Side-chain edits in a minibinder against the head-to-tail stopper

The site on the head-to-tail stopper mixes nonpolar side chains with charged and polar groups, many of them on loops. A binder has to cover the nonpolar surface without stripping water from polar groups that it cannot pair. All structures and binding effects described here are predicted by computation, not measured.

Target sequence: MSSRTISVPDIASESPLYEQSKKWLAENGIDENRVPLESVIVVTDESITYERIVLDENGVPVIGNGQYIQRESVTIPKLSAPETFGL

Starting binder sequence: GLKEEIEELIELYKERSKISKEKADEIKKAAKKAIKEYIEAKEKAEDKEEKKKNIKRFYKKLIKIFFENGKHPAPDEKILVLILRILKALQ

This is the structural model for those sequences.
Amino acid sequence: MSSRTISVPDIASESPLYEQSKKWLAENGIDENRVPLESVIVVTDESITYERIVLDENGVPVIGNGQYIQRESVTIPKLSAPETFGL
Amino acid sequence: GLKEEIEELIELYKERSKISKEKADEIKKAAKKAIKEYIEAKEKAEDKEEKKKNIKRFYKKLIKIFFENGKHPAPDEKILVLILRILKALQ
Repeated sequence: MSSRTISVPDIASESPLYEQSKKWLAENGIDENRVPLESVIVVTDESITYERIVLDENGVPVIGNGQYIQRESVTIPKLSAPETFGL
Repeated sequence: GLKEEIEELIELYKERSKISKEKADEIKKAAKKAIKEYIEAKEKAEDKEEKKKNIKRFYKKLIKIFFENGKHPAPDEKILVLILRILKALQ
């Protein structure tokens, strides 16, 4: 059993890996627009765990005390490995 | 107030995106136009479903304005909070 942590800034828009990271996230059914920049993605043999911005019934992010964006941890089956996309 | 929130959002965005004053002024103008369009749409809305669609459209437009420059669309949390404060102030 192994796990790997990917820092989202390392694969975000300023990264040379950005285009490949978008493909990797999409193949695993992850909406990149909901993944906070200041977060990590944990990849195991069978799963991906990431933080996702919580949305209200209007599709608008929920803020706490007017100061922070509410997040939730989500674990999904891994459909493809980050290494497949050079990550 | 709203004017202060808009100025704070633009100044923070300019600093973090390292864009020129001219580009920041363009983005500020686009945000103000989106706000005006939302206010007009809000006044014309007749039922709850139309109001929900207006809010979704407004939010998506603000996100496109501030995250359109080819950057990873995962939002900078502080920028997003300021956008959401503006959105809340207009509801």

The 91-residue minibinder meets the target through helix 3, helix 4 and the loop between them. Each variant is built on the baseline, meaning the best design so far, and all edits are to the binder.

Relative to the starting baseline, p.Pro73His leaves the predicted association about the same. Pro73 lies against target Tyr18, Glu32 and Asn33, whereas histidine only grazes target Ser13, and binder His72 loses target Ala12. The contacts do not explain why these losses cost so little. The edit is not kept.

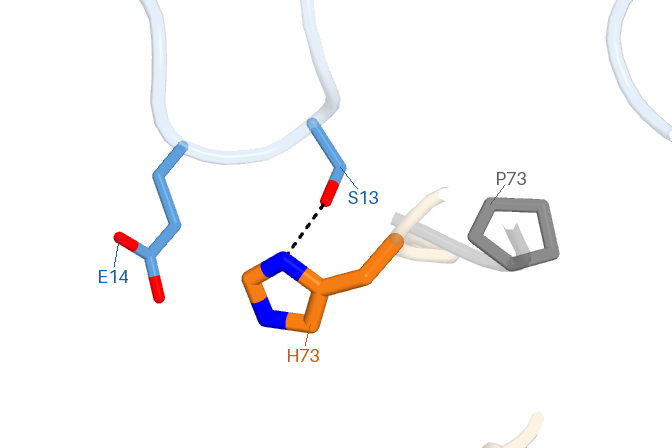
The p.Pro73His edit near target Ser13 and Glu14, with the old binder overlaid on the new pose, the old side chain gray, the new one orange and target residues blue. In every panel, a dashed line is a polar contact in that particular model; only those that persist from model to model count as bonds in the text.

With p.Val81Phe + p.Leu84Gln, the modelled complex seems far more loosely bound. In helix 4, Val81 covers target Gln67, Tyr68 and Ile69, and Leu84 covers target Pro61 and Ile63. The variant has no reliable pose, so crowding at 81 and a polar amide on nonpolar surface at 84 are only possible causes.

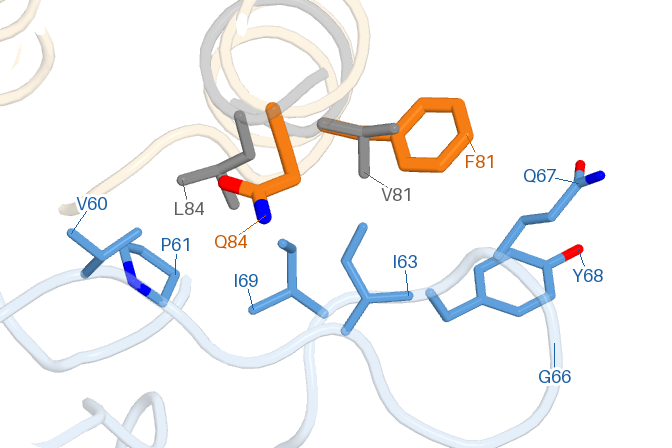
The p.Val81Phe + p.Leu84Gln edits with target Pro61, Ile63, Gln67, Tyr68 and Ile69.

If p.His72Leu + p.Val81Tyr is applied, binding is expected to stay roughly flat. Binder residue 72 trades target Ala12 and Ser13 for Glu32, Tyr81 rests on target Ile63 and Gln67, and binder Pro73 and Ala74 lose some packing. An aromatic ring can apparently fit at 81, although the two effects may offset each other. Neither edit is kept.

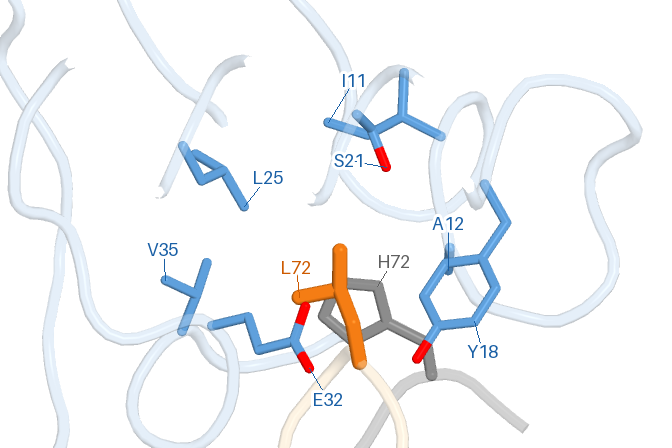
The p.His72Leu edit with target Ala12, Tyr18 and Glu32.

Compared with the baseline, p.Tyr59His + p.Pro73Ala + p.Val81Ile greatly weakens the predicted association. The edits replace the ring covering target Val60 and Pro61, free the binder loop from a proline's constraint and enlarge a helix 4 contact. No dependable pose emerges, and no single edit can be blamed.

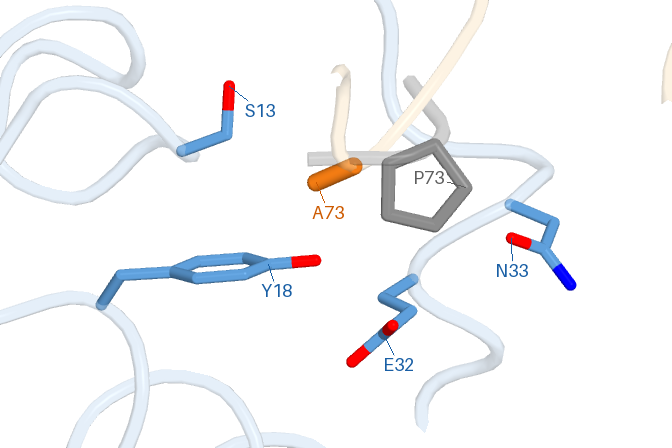
The p.Pro73Ala edit, overlaid on the earlier design's pose, with target Tyr18, Glu32 and Asn33.

With p.Lys56Arg + p.Val81Leu, the modelled complex seems more tightly bound. Arg56 lies against target Asn58, as lysine does. Leu81 keeps target Gln67 and Ile69 and exchanges Tyr68 for Ile63. Binder Leu84 also reaches target Ile69, although binder Glu77 loses its hydrogen bond to that residue's backbone. Better nonpolar coverage may be responsible, but the edits are not tested separately. Both enter the baseline.

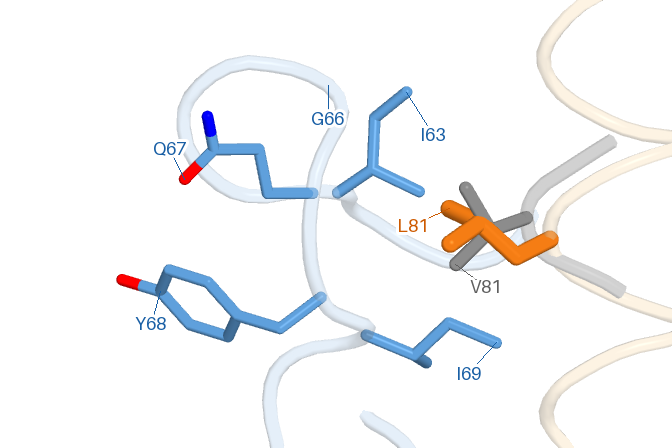
The p.Val81Leu edit with target Ile63, Gln67, Tyr68 and Ile69.

If p.Leu80Ile + p.Leu81Gln is applied, predicted binding falls sharply. The two leucines together cover target Pro61, Ile63, Gln67 and Ile69, and their replacements cannot be placed with confidence. This largely nonpolar patch may suit neither a polar glutamine nor the branching of isoleucine close to the backbone.

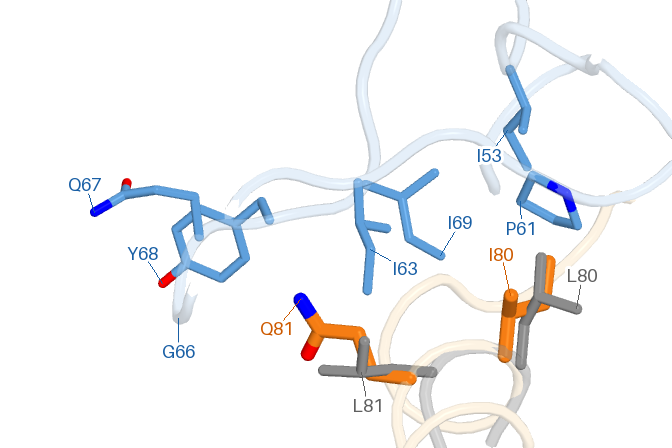
The p.Leu80Ile + p.Leu81Gln edits with target Pro61, Ile63 and Ile69.

Relative to the baseline, p.Leu80Asn + p.Lys88Tyr greatly weakens the computed association, and the pose is again uncertain. Leu80 sits against target Pro61 and Ile69, while Lys88 only brushes target Ile63. Making position 80 polar is therefore the likelier cause, though it is not isolated.

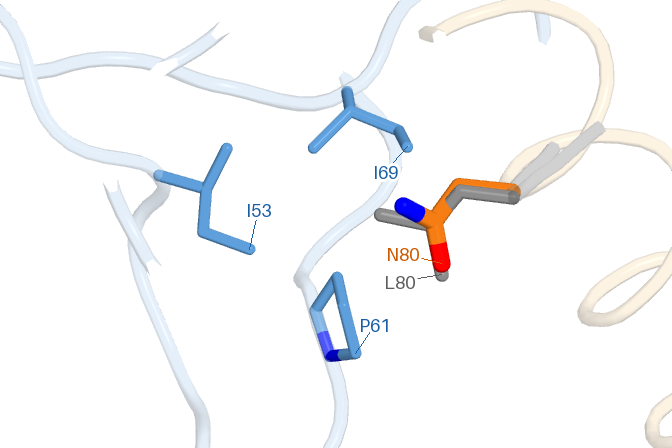
The p.Leu80Asn edit with target Ile53, Pro61 and Ile69.

With p.Pro73Gly + p.Leu87Arg, the predicted complex seems much looser. In this baseline, Pro73 contacts target Ala12 and Glu32, and Leu87 lightly touches target Val60. Glycine could slacken the loop and arginine could bring charge to nonpolar surface, but there is no trustworthy pose to confirm either.

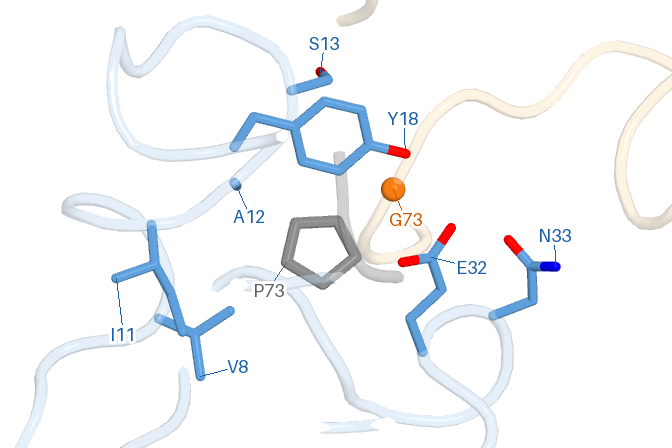
The p.Pro73Gly edit with target Ala12, Glu32 and Asn33.

If p.Leu80Phe is applied, binding is expected to go down. The ring retains target Pro61 and Ile69, but neighbouring binder Leu81 loses Ile69, and the binder loop both gains and loses contacts. Shape seems to matter at position 80 as well as hydrophobicity.

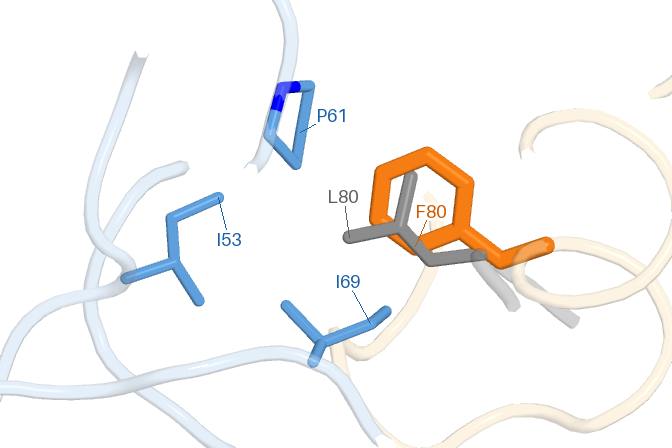
The p.Leu80Phe edit with target Ile53, Pro61 and Ile69.

Against the baseline, p.Lys52Pro greatly weakens the predicted association. Lys52 leans on target Asn58, whereas proline makes no lasting contact. Proline also lacks the amide hydrogen used in helical hydrogen bonding, so it may distort helix 3.

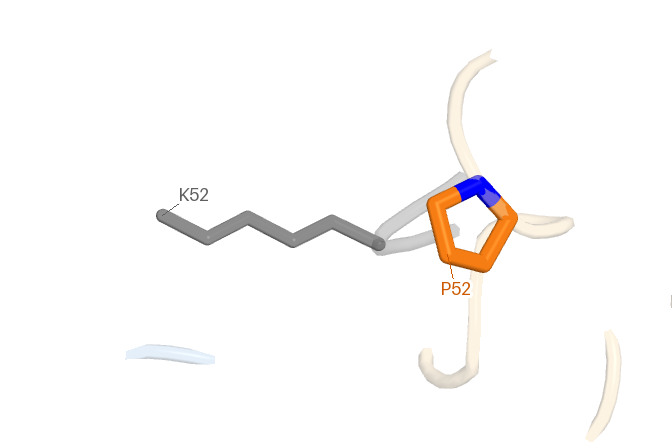
The p.Lys52Pro edit, with the old binder overlaid on the new pose and no target residue near enough to draw.

With p.Ala74Asp + p.Lys88Leu, the modelled complex seems far more loosely bound. Ala74 rests on target Val35 and Pro36, but aspartate only skims target Leu37, and the pose shifts. Binder residue 88 remains at the edge of target Ile63. The cost of placing a carboxylate against nonpolar surface is a plausible explanation.

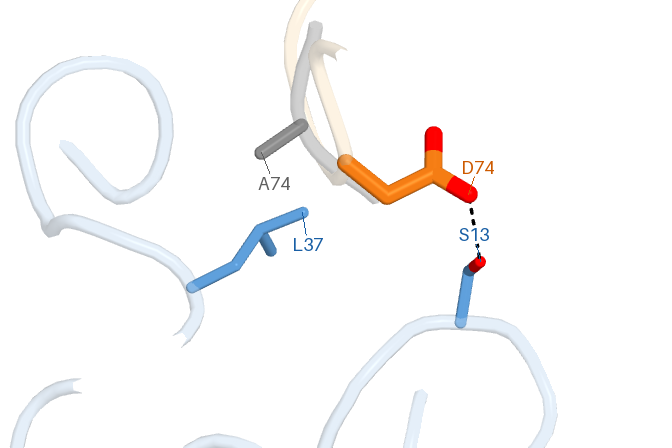
The p.Ala74Asp edit near target Ser13 and Leu37, with the old binder overlaid on the new pose.

If p.His72Tyr + p.Lys88Met is applied, predicted binding goes down. His72 contacts target Ala12 and Ser13, with a backbone hydrogen bond to the latter, while tyrosine only grazes target Ser13 and Tyr18. Met88 is as peripheral as the lysine, which suggests that the loss arises in the loop.

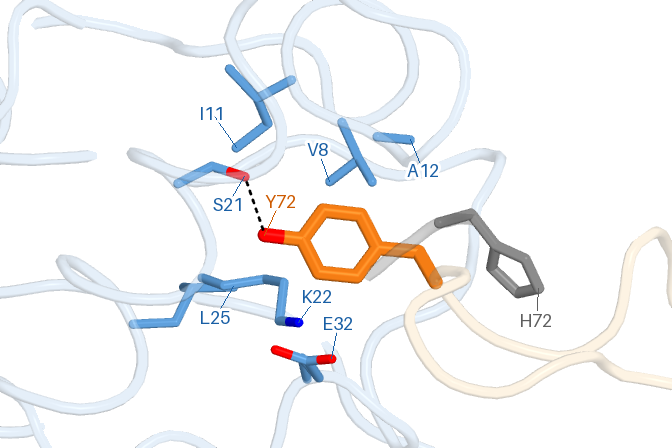
The p.His72Tyr edit with target Ile11, Ala12 and Glu32.

Relative to the baseline, p.Pro75Val + p.Glu77Lys weakens the computed association. Glu77 forms a salt bridge with target Arg71 and touches target Ile69, despite the like charge of nearby target Glu38. Lys77 pairs with Glu38 instead, and both it and binder Leu81 lose Ile69. Val75 scarcely reaches target Leu37. The new ion pair may not repay these losses, though valine could also contribute.

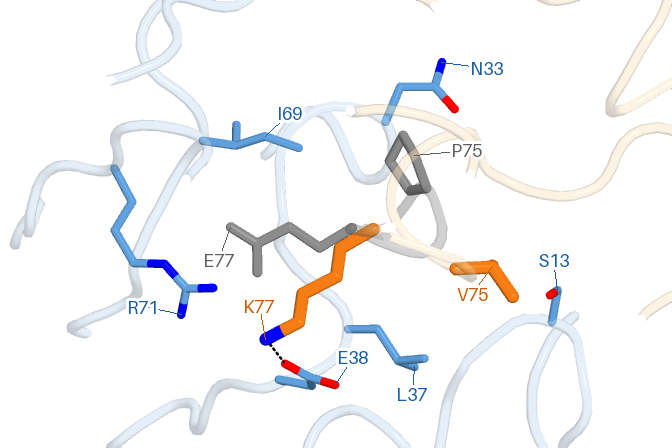
The p.Pro75Val + p.Glu77Lys edits with target Leu37, Glu38, Ile69 and Arg71.

With p.Pro75Ala, the modelled complex seems more tightly bound. Neither side chain makes much contact. However, binder Ala74 exchanges packing against target Pro36 for a main-chain hydrogen bond with target Leu37, and binder His72 gains target Asn33. Removing the proline ring probably lets the two backbones pair. The edit joins the baseline.

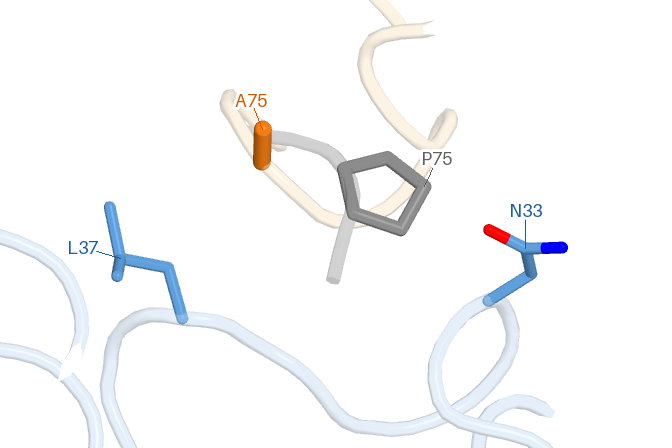
The p.Pro75Ala edit with target Asn33 and Leu37.

If p.Pro73His + p.Ala74Phe + p.Leu84Ala is applied, binding is expected to go up. Phe74 occupies a mostly nonpolar pocket lined by target Val8, Ile11, Ala12, Tyr18, Leu25, Glu32, Val35 and Leu37. Main-chain pairing passes from binder residue 74 to Ala75, which bonds with target Val35 and Leu37. His73 makes a backbone hydrogen bond to target Asn33 in place of proline's packing. Ala84 keeps target Ile63 but gives up Pro61 and Ile69. Filling the pocket is the likeliest source of the gain, although no variant isolates it. All three edits are carried forward.

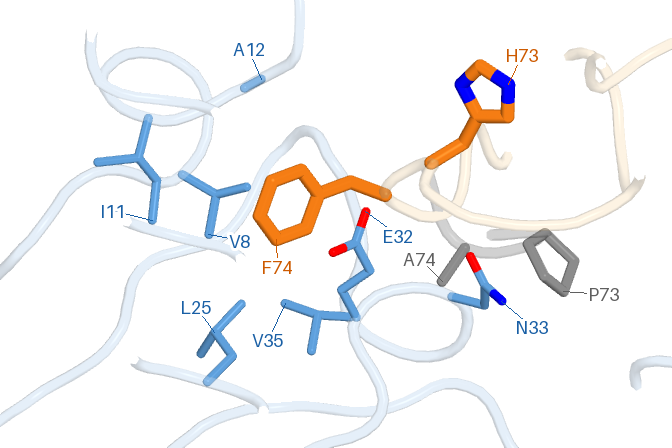
The p.Pro73His + p.Ala74Phe edits near target Val8, Ile11, Leu25, Asn33 and Val35, with the old binder overlaid on the new pose.

Relative to this baseline, p.His72Asp weakens the predicted association. The residue's backbone hydrogen bond moves from target Tyr18 to Lys22, its carboxylate lies near target Glu32, and binder Phe74 loses target Ile11 and Ala12. A less favorable seating of the loop may outweigh a new salt bridge between binder Arg16 and target Asp10.

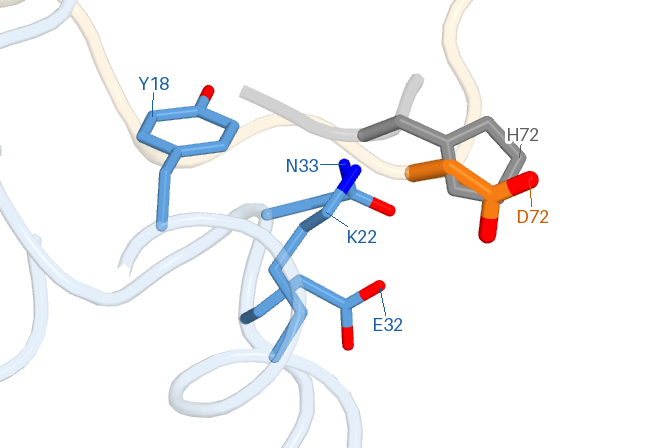
The p.His72Asp edit with target Tyr18, Lys22, Glu32 and Asn33.

With p.His72Asp + p.Lys88Arg, the modelled complex seems more loosely bound. Asp72 again approaches target Glu32, and binder Phe74 loses the same pocket contacts. Arg88, like lysine, has no steady partner on the target and offers no evident compensation.

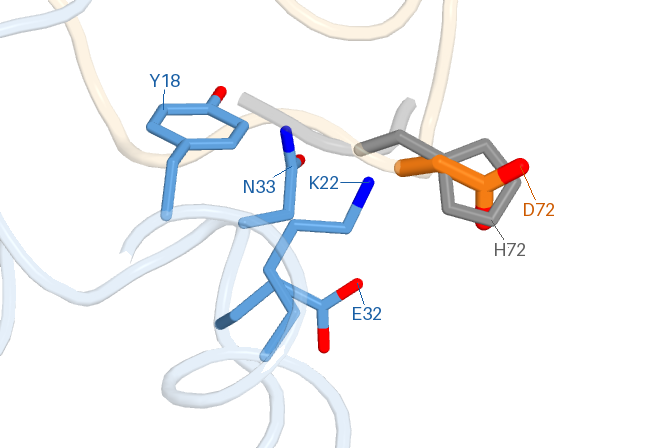
The p.His72Asp edit beside target Tyr18, Lys22, Glu32 and Asn33.

If p.His72Asp + p.Lys78Ser is applied, predicted binding drops steeply. Asp72 loses the bond to target Tyr18 and only brushes target Asn33. Binder Arg56 loses its hydrogen bond to target Asn58, and binder Leu81 loses target Tyr68. Neither residue at 78 holds a target contact, so its part in the larger drop is unclear.

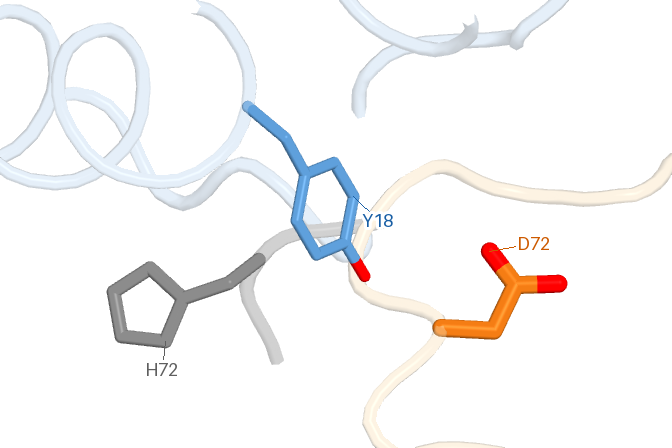
The p.His72Asp edit near target Tyr18, with the old binder overlaid on the new pose.

Compared with the baseline, p.His72Asp + p.Leu82Ala + p.Ala89Val greatly weakens the computed association. Asp72 bonds to target Lys22 in place of Tyr18, and helix 3 loses contacts with target Glu57 and Asn58. Binder positions 82 and 89 make no stable target contact before or after, so any effect they have may come through the binder's own packing.

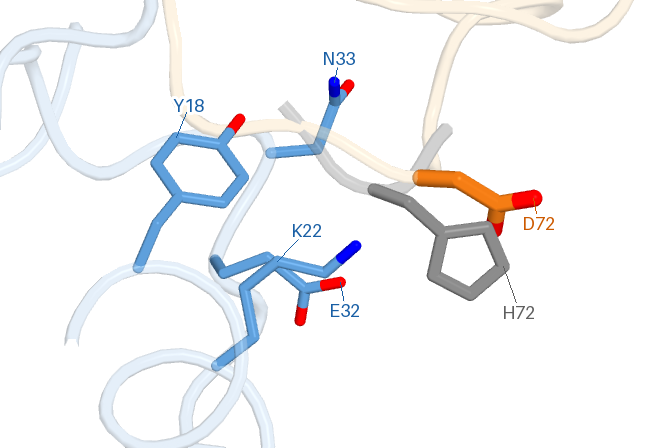
The p.His72Asp edit among target Tyr18, Lys22, Glu32 and Asn33.

The best design overall carries p.Lys56Arg + p.Pro73His + p.Ala74Phe + p.Pro75Ala + p.Val81Leu + p.Leu84Ala. It is predicted to bind far better than the starting design, and its interface is modelled with confidence.

Final binder sequence: GLKEEIEELIELYKERSKISKEKADEIKKAAKKAIKEYIEAKEKAEDKEEKKKNIRRFYKKLIKIFFENGKHHFADEKILLLIARILKALQ

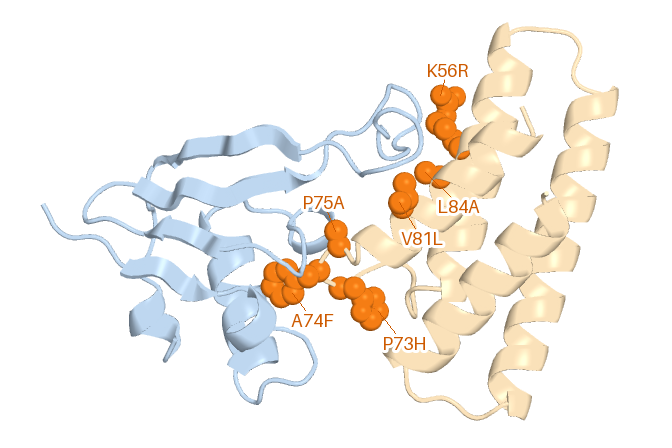
The whole final complex, with the target pale blue, the binder pale orange and side chains that differ from the start as orange spheres.

The predictions favor a binder loop that places phenylalanine at 74 in the target's nonpolar pocket, with alanine at 75 allowing backbone pairing to target Val35 and Leu37. Histidine is accepted at 73 and preferred to aspartate at 72. In helix 4, they favor leucines at 80 and 81 facing target Pro61, Ile63 and Ile69, and glutamate at 77 opposite target Arg71. Alanine suffices at 84, at least alongside the loop edits. Helix 3 completes the interface, with Lys52 paired to target Glu57, Ile55 and Arg56 at target Asn58, and Tyr59 over target Val60 and Pro61.

Single edits argue against proline at 52, aspartate at 72 and phenylalanine at 80. Combined edits suggest, less directly, avoiding negative charge at 74, charge reversal at 77 and polar amides at 80, 81 and 84.